The target was the phosphocarrier protein HPr from Corynebacterium.

Target sequence: MASKTVKVGSTVGLHARPATVIADAAGEYDDEILLTLVGGDDDDETDAASSLMIMAMGAEFGDEVVVTSDNAEAVEAIAALIAKNLDDE

Starting binder sequence: SDEEIKAIINNIRDRALGGEDPEALLKENVRIGDRPIAQGVSEEVLNMFIAEAILLKAMIKALRQ

Here is the predicted structure of the unmutated complex.
């Protein structure tokens, strides 16, 4: 089980377009990838492959998100996407 | 078929209010929403899926208290 904490880089937060980009990338992995909002409920794990659950998580610019998976490559890749400003594309 | 999707979302909410397990209903809400959201639903329908997920999460939290 690998994990990494990153700050949301999308200035608009993890809204529909950033959420979709992250979910599409996470869906390419066979491994489960979970997101947890720092300062939120620890029980409130979000499936990174679901854009709906990412949007429902309510992560805004600068919020910290923990990415967790058995696949360390997936953790690094998804954390990098979360940290990137996706709303400029 | 926005009307069909809205009917499904409302059914999940009614079942949750009727006492059905909100953890199972949240999984169902996500499963039903995955493909339509990827295909591009109206903003109204998107917001309804998100609001339903938030409601179900709040109900789960309340039961754990």
């Amino acid at each position: 089980m690998a994990s990494k904490t990153v700050k949301v880089g999308s200035t608009v937060g993890l809204h529909a377009r950033p959420a979709t980009v992250i979910a599409d990338a996470a869906g390419e992995y066979d491994d489960e990838i979970l997101l947890t909002l720092v300062g939120g409920d620890d029980d409130d794990e979000t499936d990174a492959a679901s854009s709906l659950m990412i949007m429902a998580m309510g992560a805004e610019f600068g919020d910290e998100v923990v990415v967790t998976s058995d696949n360390a490559e997936a953790v690094e890749a998804i954390a990098a996407l979360i940290a990137k400003n996706l709303d400029d594309e | 078929s926005d009307e069909e999707i809205k009917a499904i979302i409302n059914n999940i909410r009614d079942r949750a209010l009727g006492g059905e397990d909100p953890e199972a209903l949240l999984k169902e809400n996500v499963r039903i929403g995955d493909r339509p959201i990827a295909q591009g639903v109206s903003e109204e329908v998107l917001n309804m899926f998100i609001a339903e997920a938030i409601l179900l999460k709040a109900m789960i939290k309340a039961l754990r208290q």

Every structure, and every verdict on binding, was computed rather than measured.

## Trial 1

The change was V30L/I50N, and the binder's predicted hold on the target became far looser. In the starting design, our first reference, Val30 on helix 2 lay against target Leu52 and Met53, and Ile50 on helix 3 against target Met55. The variant could not be placed reliably. A polar asparagine may have suited that greasy patch poorly, but neither substitution was tested alone.

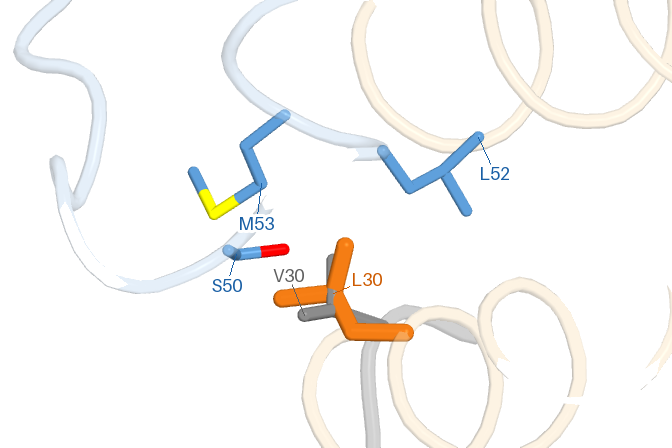
V30L near target Ser50, Leu52 and Met53, with the old side chain gray, the new one orange and target residues blue. Only one of the repeated predictions is pictured each time, with dashes for its possible hydrogen bonds; a bond that most other predictions lack is treated as absent in the text.

## Trial 2

Against the reference, N29L raised predicted affinity. On helix 2, Asn29 had only grazed target Leu52; leucine nestled against it, as did binder Ala53. A hydrophobic neighbour presumably buried that target side chain better. This became the reference.

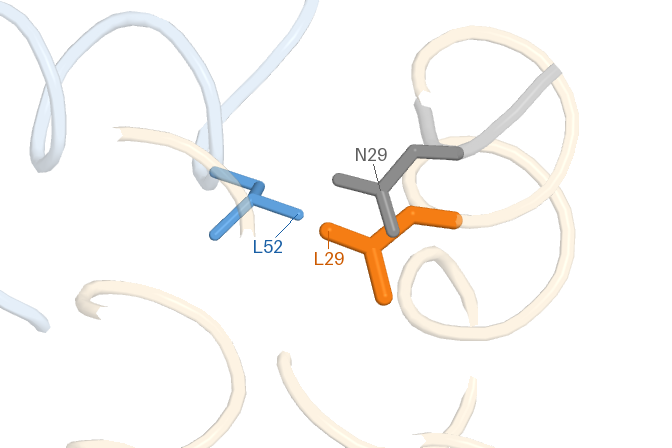
N29L beside target Leu52.

## Trial 3

When I54K was introduced, the computed verdict was essentially no change. Isoleucine and lysine both rested on target Ala56 from helix 3, so lysine's hydrocarbon stem probably did the same job. The reference kept isoleucine.

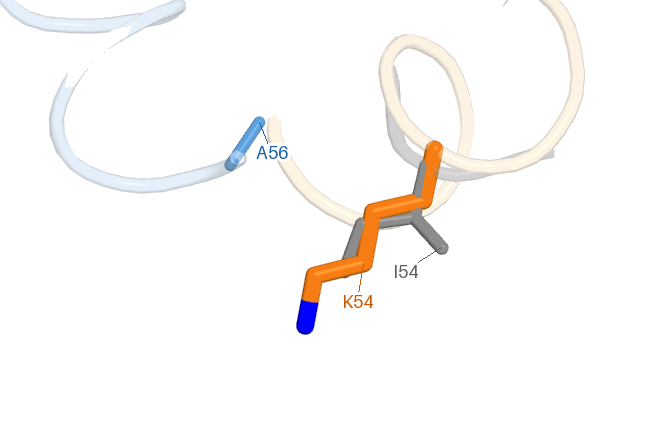
I54K beside target Ala56.

## Trial 4

With S42P/I54R, predicted affinity rose. Binder Arg54 kept the contact with target Ala56 and added hydrogen bonds to the backbone of target Met55 and Ala56, a natural role for a guanidinium group. Binder position 42, in a loop, made no lasting contact either way, though proline might have stiffened it. The credit could not be divided, and both were carried forward.

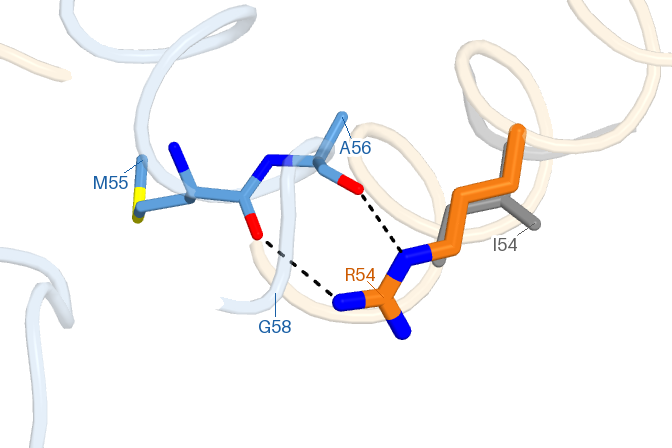
I54R with target Met55, Ala56 and Gly58.

## Trial 5

I50W/A53V was predicted to compromise binding severely, and was dropped. Binder Ile50 and Ala53 had fitted against target Met55 and Leu52, respectively. With both enlarged, no trustworthy arrangement emerged, perhaps because helix 3 had too little room there.

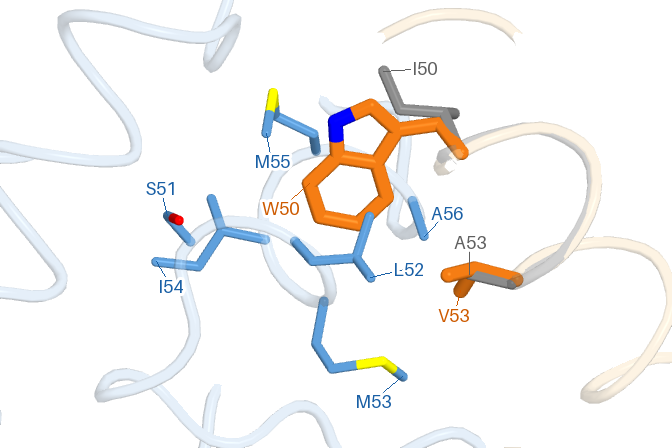
I50W/A53V laid onto the reference's pose, near target Leu52, Met53, Met55 and Ala56.

## Trial 6

Next came L46R/K61R, and the modelled hold loosened. On helix 3, Arg46 still lay against target Met55, while Arg61 kept the salt bridge to target Asp41 and added one to Asp44. Binder Asp34 also gained hydrogen bonds. Placing a charge beside methionine may have outweighed these gains, and the reference stood.

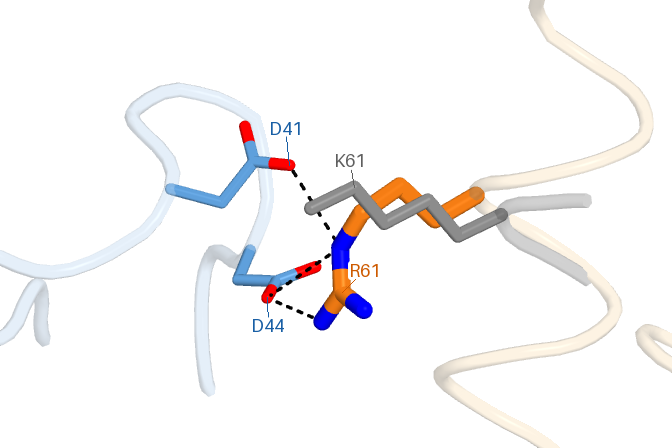
K61R with target Asp41 and Asp44.

## Trial 7

Relative to the reference, L26F/F49N sharply lowered predicted affinity. Binder Leu26 had covered target Met53, and binder Phe49 target Leu52. The variant found no dependable placement and was set aside. Extra bulk at the first site or lost hydrophobic surface at the second could have been responsible.

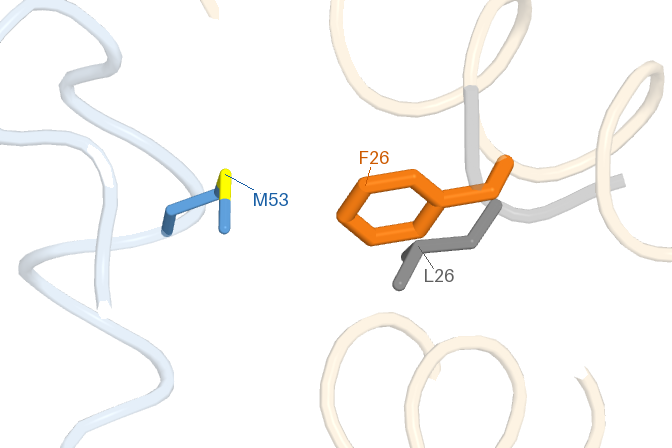
L26F beside target Met53.

## Trial 8

For L26I/L46H, the computed verdict was heavy impairment. Binder Ile26 still met target Met53, but His46 hardly reached target Met55, and binder Arg54 lost its bond to that residue's backbone. Binder Ile37 moved from target Leu52 to Ala16. This suggested a shifted interface, which new hydrogen bonds from binder Asp34 did not rescue. Neither substitution was kept.

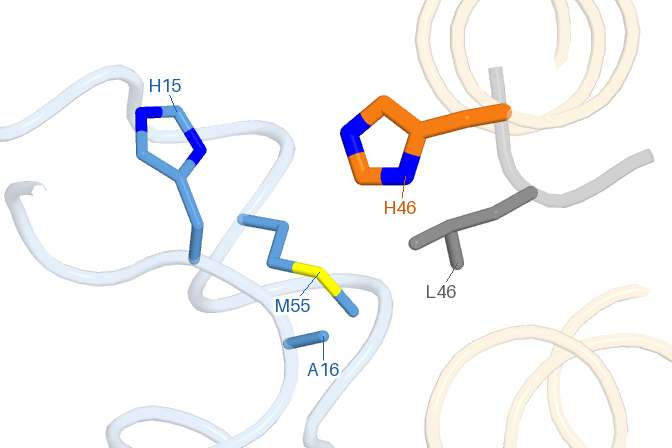
L46H with target His15, Ala16 and Met55.

## Trial 9

With P36K/E52L, expected affinity rose, giving a new reference. Neither binder position, on helices 2 and 3 respectively, touched the target steadily before or after. Yet binder Asp34 settled against target Ser50, gaining hydrogen bonds to it and to the backbone of Ser51. Removing a helical proline may have helped position the aspartate, although neither substitution was isolated.

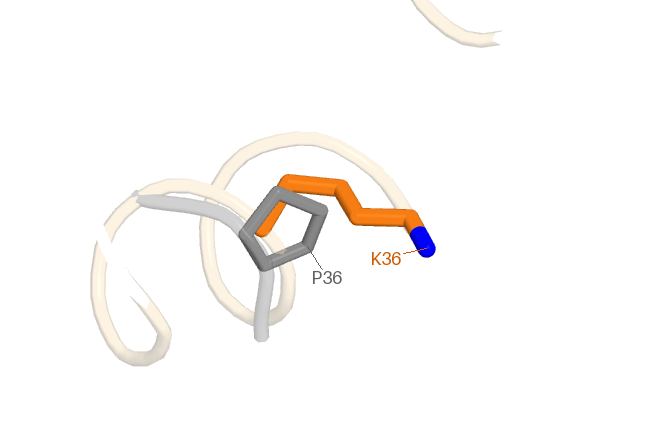
P36K, with no target residue close enough to draw.

## Trial 10

I50V/L63A left predicted binding about the same, and was not adopted. Binder Val50 maintained the contact with target Met55, while position 63, late in helix 3, had no persistent contact in either form. A slightly smaller hydrophobic residue apparently sufficed at position 50.

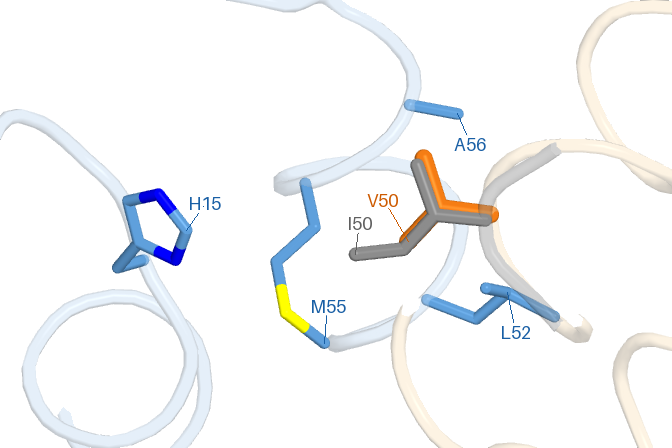
I50V with target His15, Leu52, Met55 and Ala56.

## Trial 11

The change was D34V/F49M, and the predicted hold became much looser. From helix 2, Asp34 had hydrogen-bonded to target Ser50 and Ser51 and the backbone of Ser51 and Leu52. Valine, whose side chain cannot accept hydrogen bonds, lost all of this. Binder Met49 still met target Leu52, making the aspartate the likelier, though unproven, loss behind the result. The reference stood.

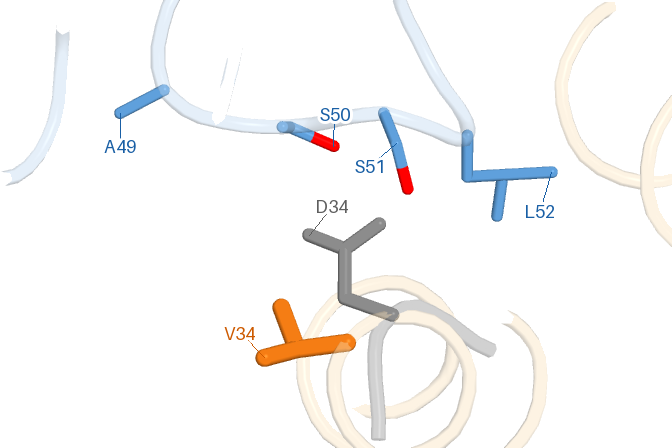
D34V with target Ala49, Ser50, Ser51 and Leu52.

## Trial 12

Compared with the reference, A53I/R54A greatly lowered computed affinity and was discarded. Binder Ile53 reached target Met53 and Ala56 as well as Leu52, but Ala54 retained none of arginine's contacts. Binder Leu26, Leu29 and Ile50 also lost their packing. The larger residue may have propped the helices off the target just as the backbone bonds disappeared.

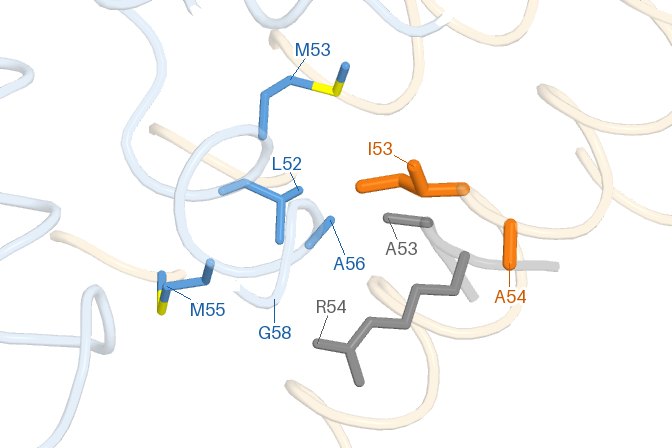
A53I/R54A with target Leu52, Met53, Met55, Ala56 and Gly58.

## Trial 13

When L26Y/D34Y was introduced, the predicted verdict was severe impairment, so the reference remained. Tyrosines replaced the leucine on target Met53 and the aspartate at target Ser50 and Ser51. No reliable complex emerged, so crowding and lost hydrogen bonds were only plausible explanations.

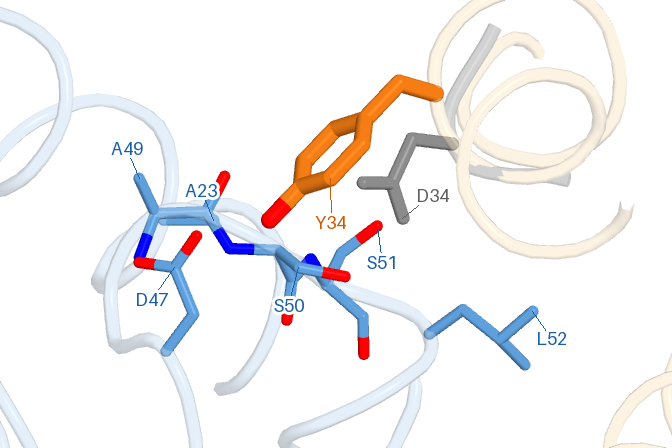
D34Y laid onto the reference's pose, near target Ala49, Ser50, Ser51 and Leu52.

## Trial 14

With L29M/D34L, modelled affinity fell steeply, and neither was kept. The variant could not be positioned with confidence. Methionine might have preserved binder Leu29's contact with target Leu52, but leucine offered no counterpart to binder Asp34's hydrogen bonds.

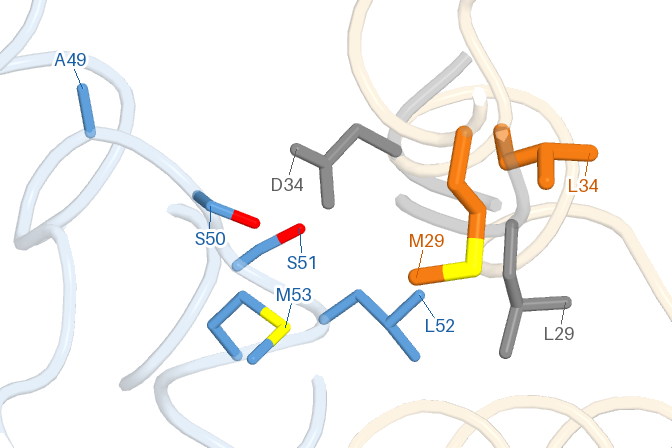
L29M/D34L with target Ser50, Ser51, Leu52 and Met53.

## Trial 15

L26F/F49N, now made on the newer reference, was again predicted to compromise binding badly and was dropped. This time binder Phe26 and Asn49 did contact target Met53 and Leu52, respectively. However, binder Leu29 and Ala53 came away from target Leu52 as binder Val30 moved in, suggesting a poorer fit around that leucine.

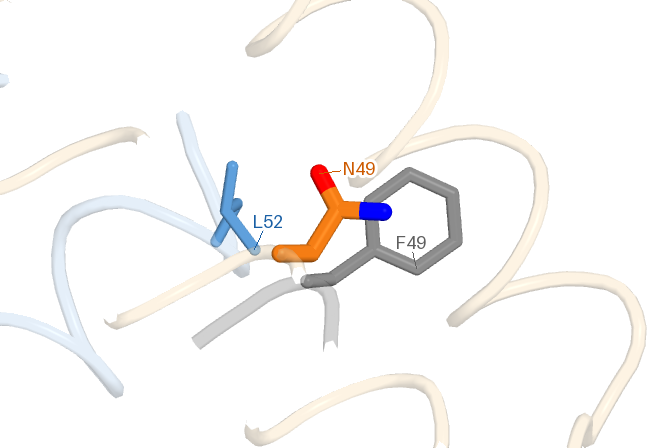
F49N beside target Leu52.

## Trial 16

Then came L29I/K61L, and the computed hold was neither clearly tighter nor looser. Binder Ile29 only brushed target Leu52, and Leu61 traded the salt bridge with target Asp41 for packing against Asp43 and Asp44. Binder Leu26 and Lys57 left target Met53, while Lys57 gained a hydrogen bond to the backbone of target Glu45. Gains perhaps offset losses, and the reference stayed.

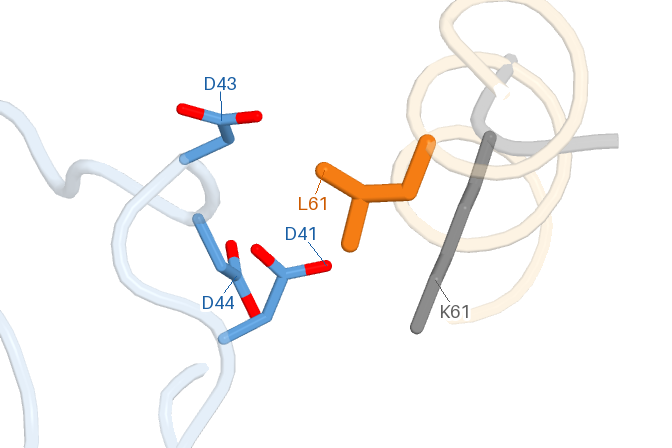
K61L with target Asp41, Asp43 and Asp44.

## Trial 17

D14E/R35A kept predicted affinity near the reference's level and was not carried forward. These binder positions, on helices 1 and 2, made no sustained target contact before or after, which probably explained the indifference.

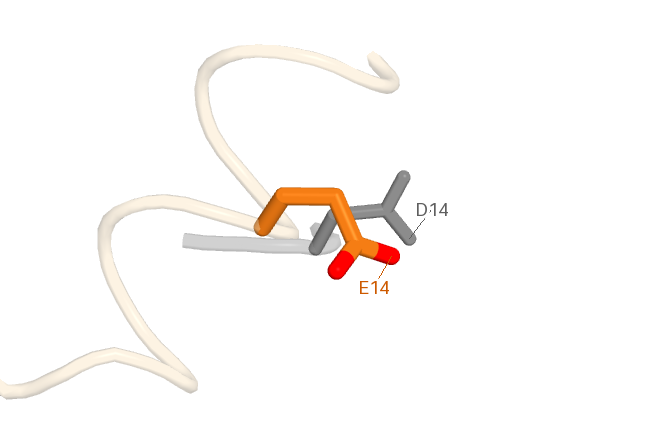
D14E, with no target residue near enough to show.

## Trial 18

For F49H/I50L, the computed verdict was impairment, leaving the reference in place. Binder Leu50 spread across target Leu52, Met55 and Ala56, but binder His49 scarcely touched target Leu52. Binder Ala53 lost that contact too, and Arg54 its backbone bond to target Met55. Broader packing at one site apparently could not repay those losses.

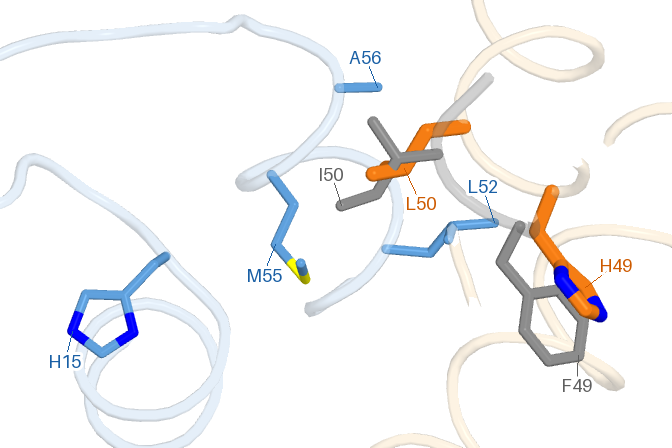
F49H/I50L with target His15, Leu52, Met55 and Ala56.

## Trial 19

With D34Q/I50T, predicted affinity fell a long way, and the pair was rejected. Binder Gln34, longer than aspartate and uncharged, lost the hydrogen bonds and merely skimmed target Ala49. Binder Thr50 stayed on target Met55, but binder Lys57 lost its salt bridge to target Asp44. Polarity alone seemed insufficient at position 34, though threonine may have shared the blame.

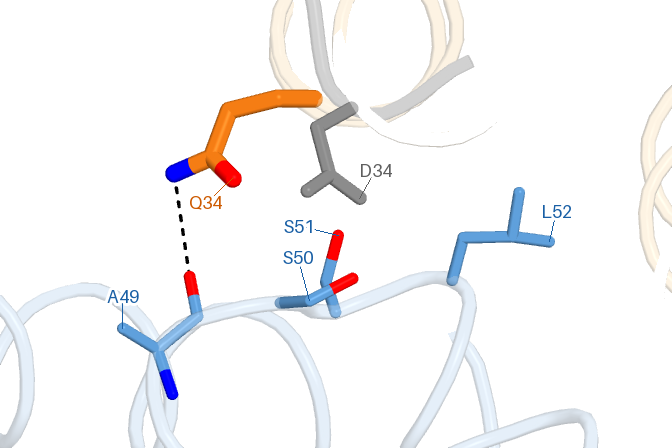
D34Q with target Ala49, Ser50, Ser51 and Leu52.

## The final design and its lessons

The best design emerged from trial 9. It carried N29L/P36K/S42P/E52L/I54R and was predicted to bind far better than the start.

Final binder sequence: SDEEIKAIINNIRDRALGGEDPEALLKELVRIGDRKIAQGVPEEVLNMFIALARLLKAMIKALRQ

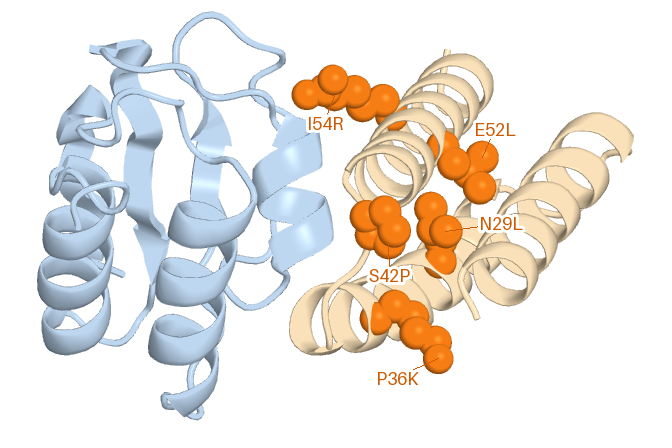
The final complex, with the target pale blue, the binder pale orange and side chains that differ from the start as orange spheres.

So what did this target want? The predictions favored a close hydrophobic fit over target Leu52, Met53 and Met55, supplied by binder Leu26, Leu29, Val30, Ile37, Leu46, Phe49, Ile50 and a small Ala53. Around that patch, they favored binder Asp34 at target Ser50 and Ser51, and binder Arg54 at the backbone of target Met55 and Ala56. Binder Lys57 and Lys61 paired with target Asp44 and Asp41, though the latter bridge appeared replaceable.

The warnings came from paired substitutions, so individual blame remained uncertain. Still, the predictions argued against replacing binder Asp34, trimming Arg54 to alanine, putting polar or charged residues at positions 46, 49 or 50, placing aromatic rings at 26 or 50, and enlarging Ala53.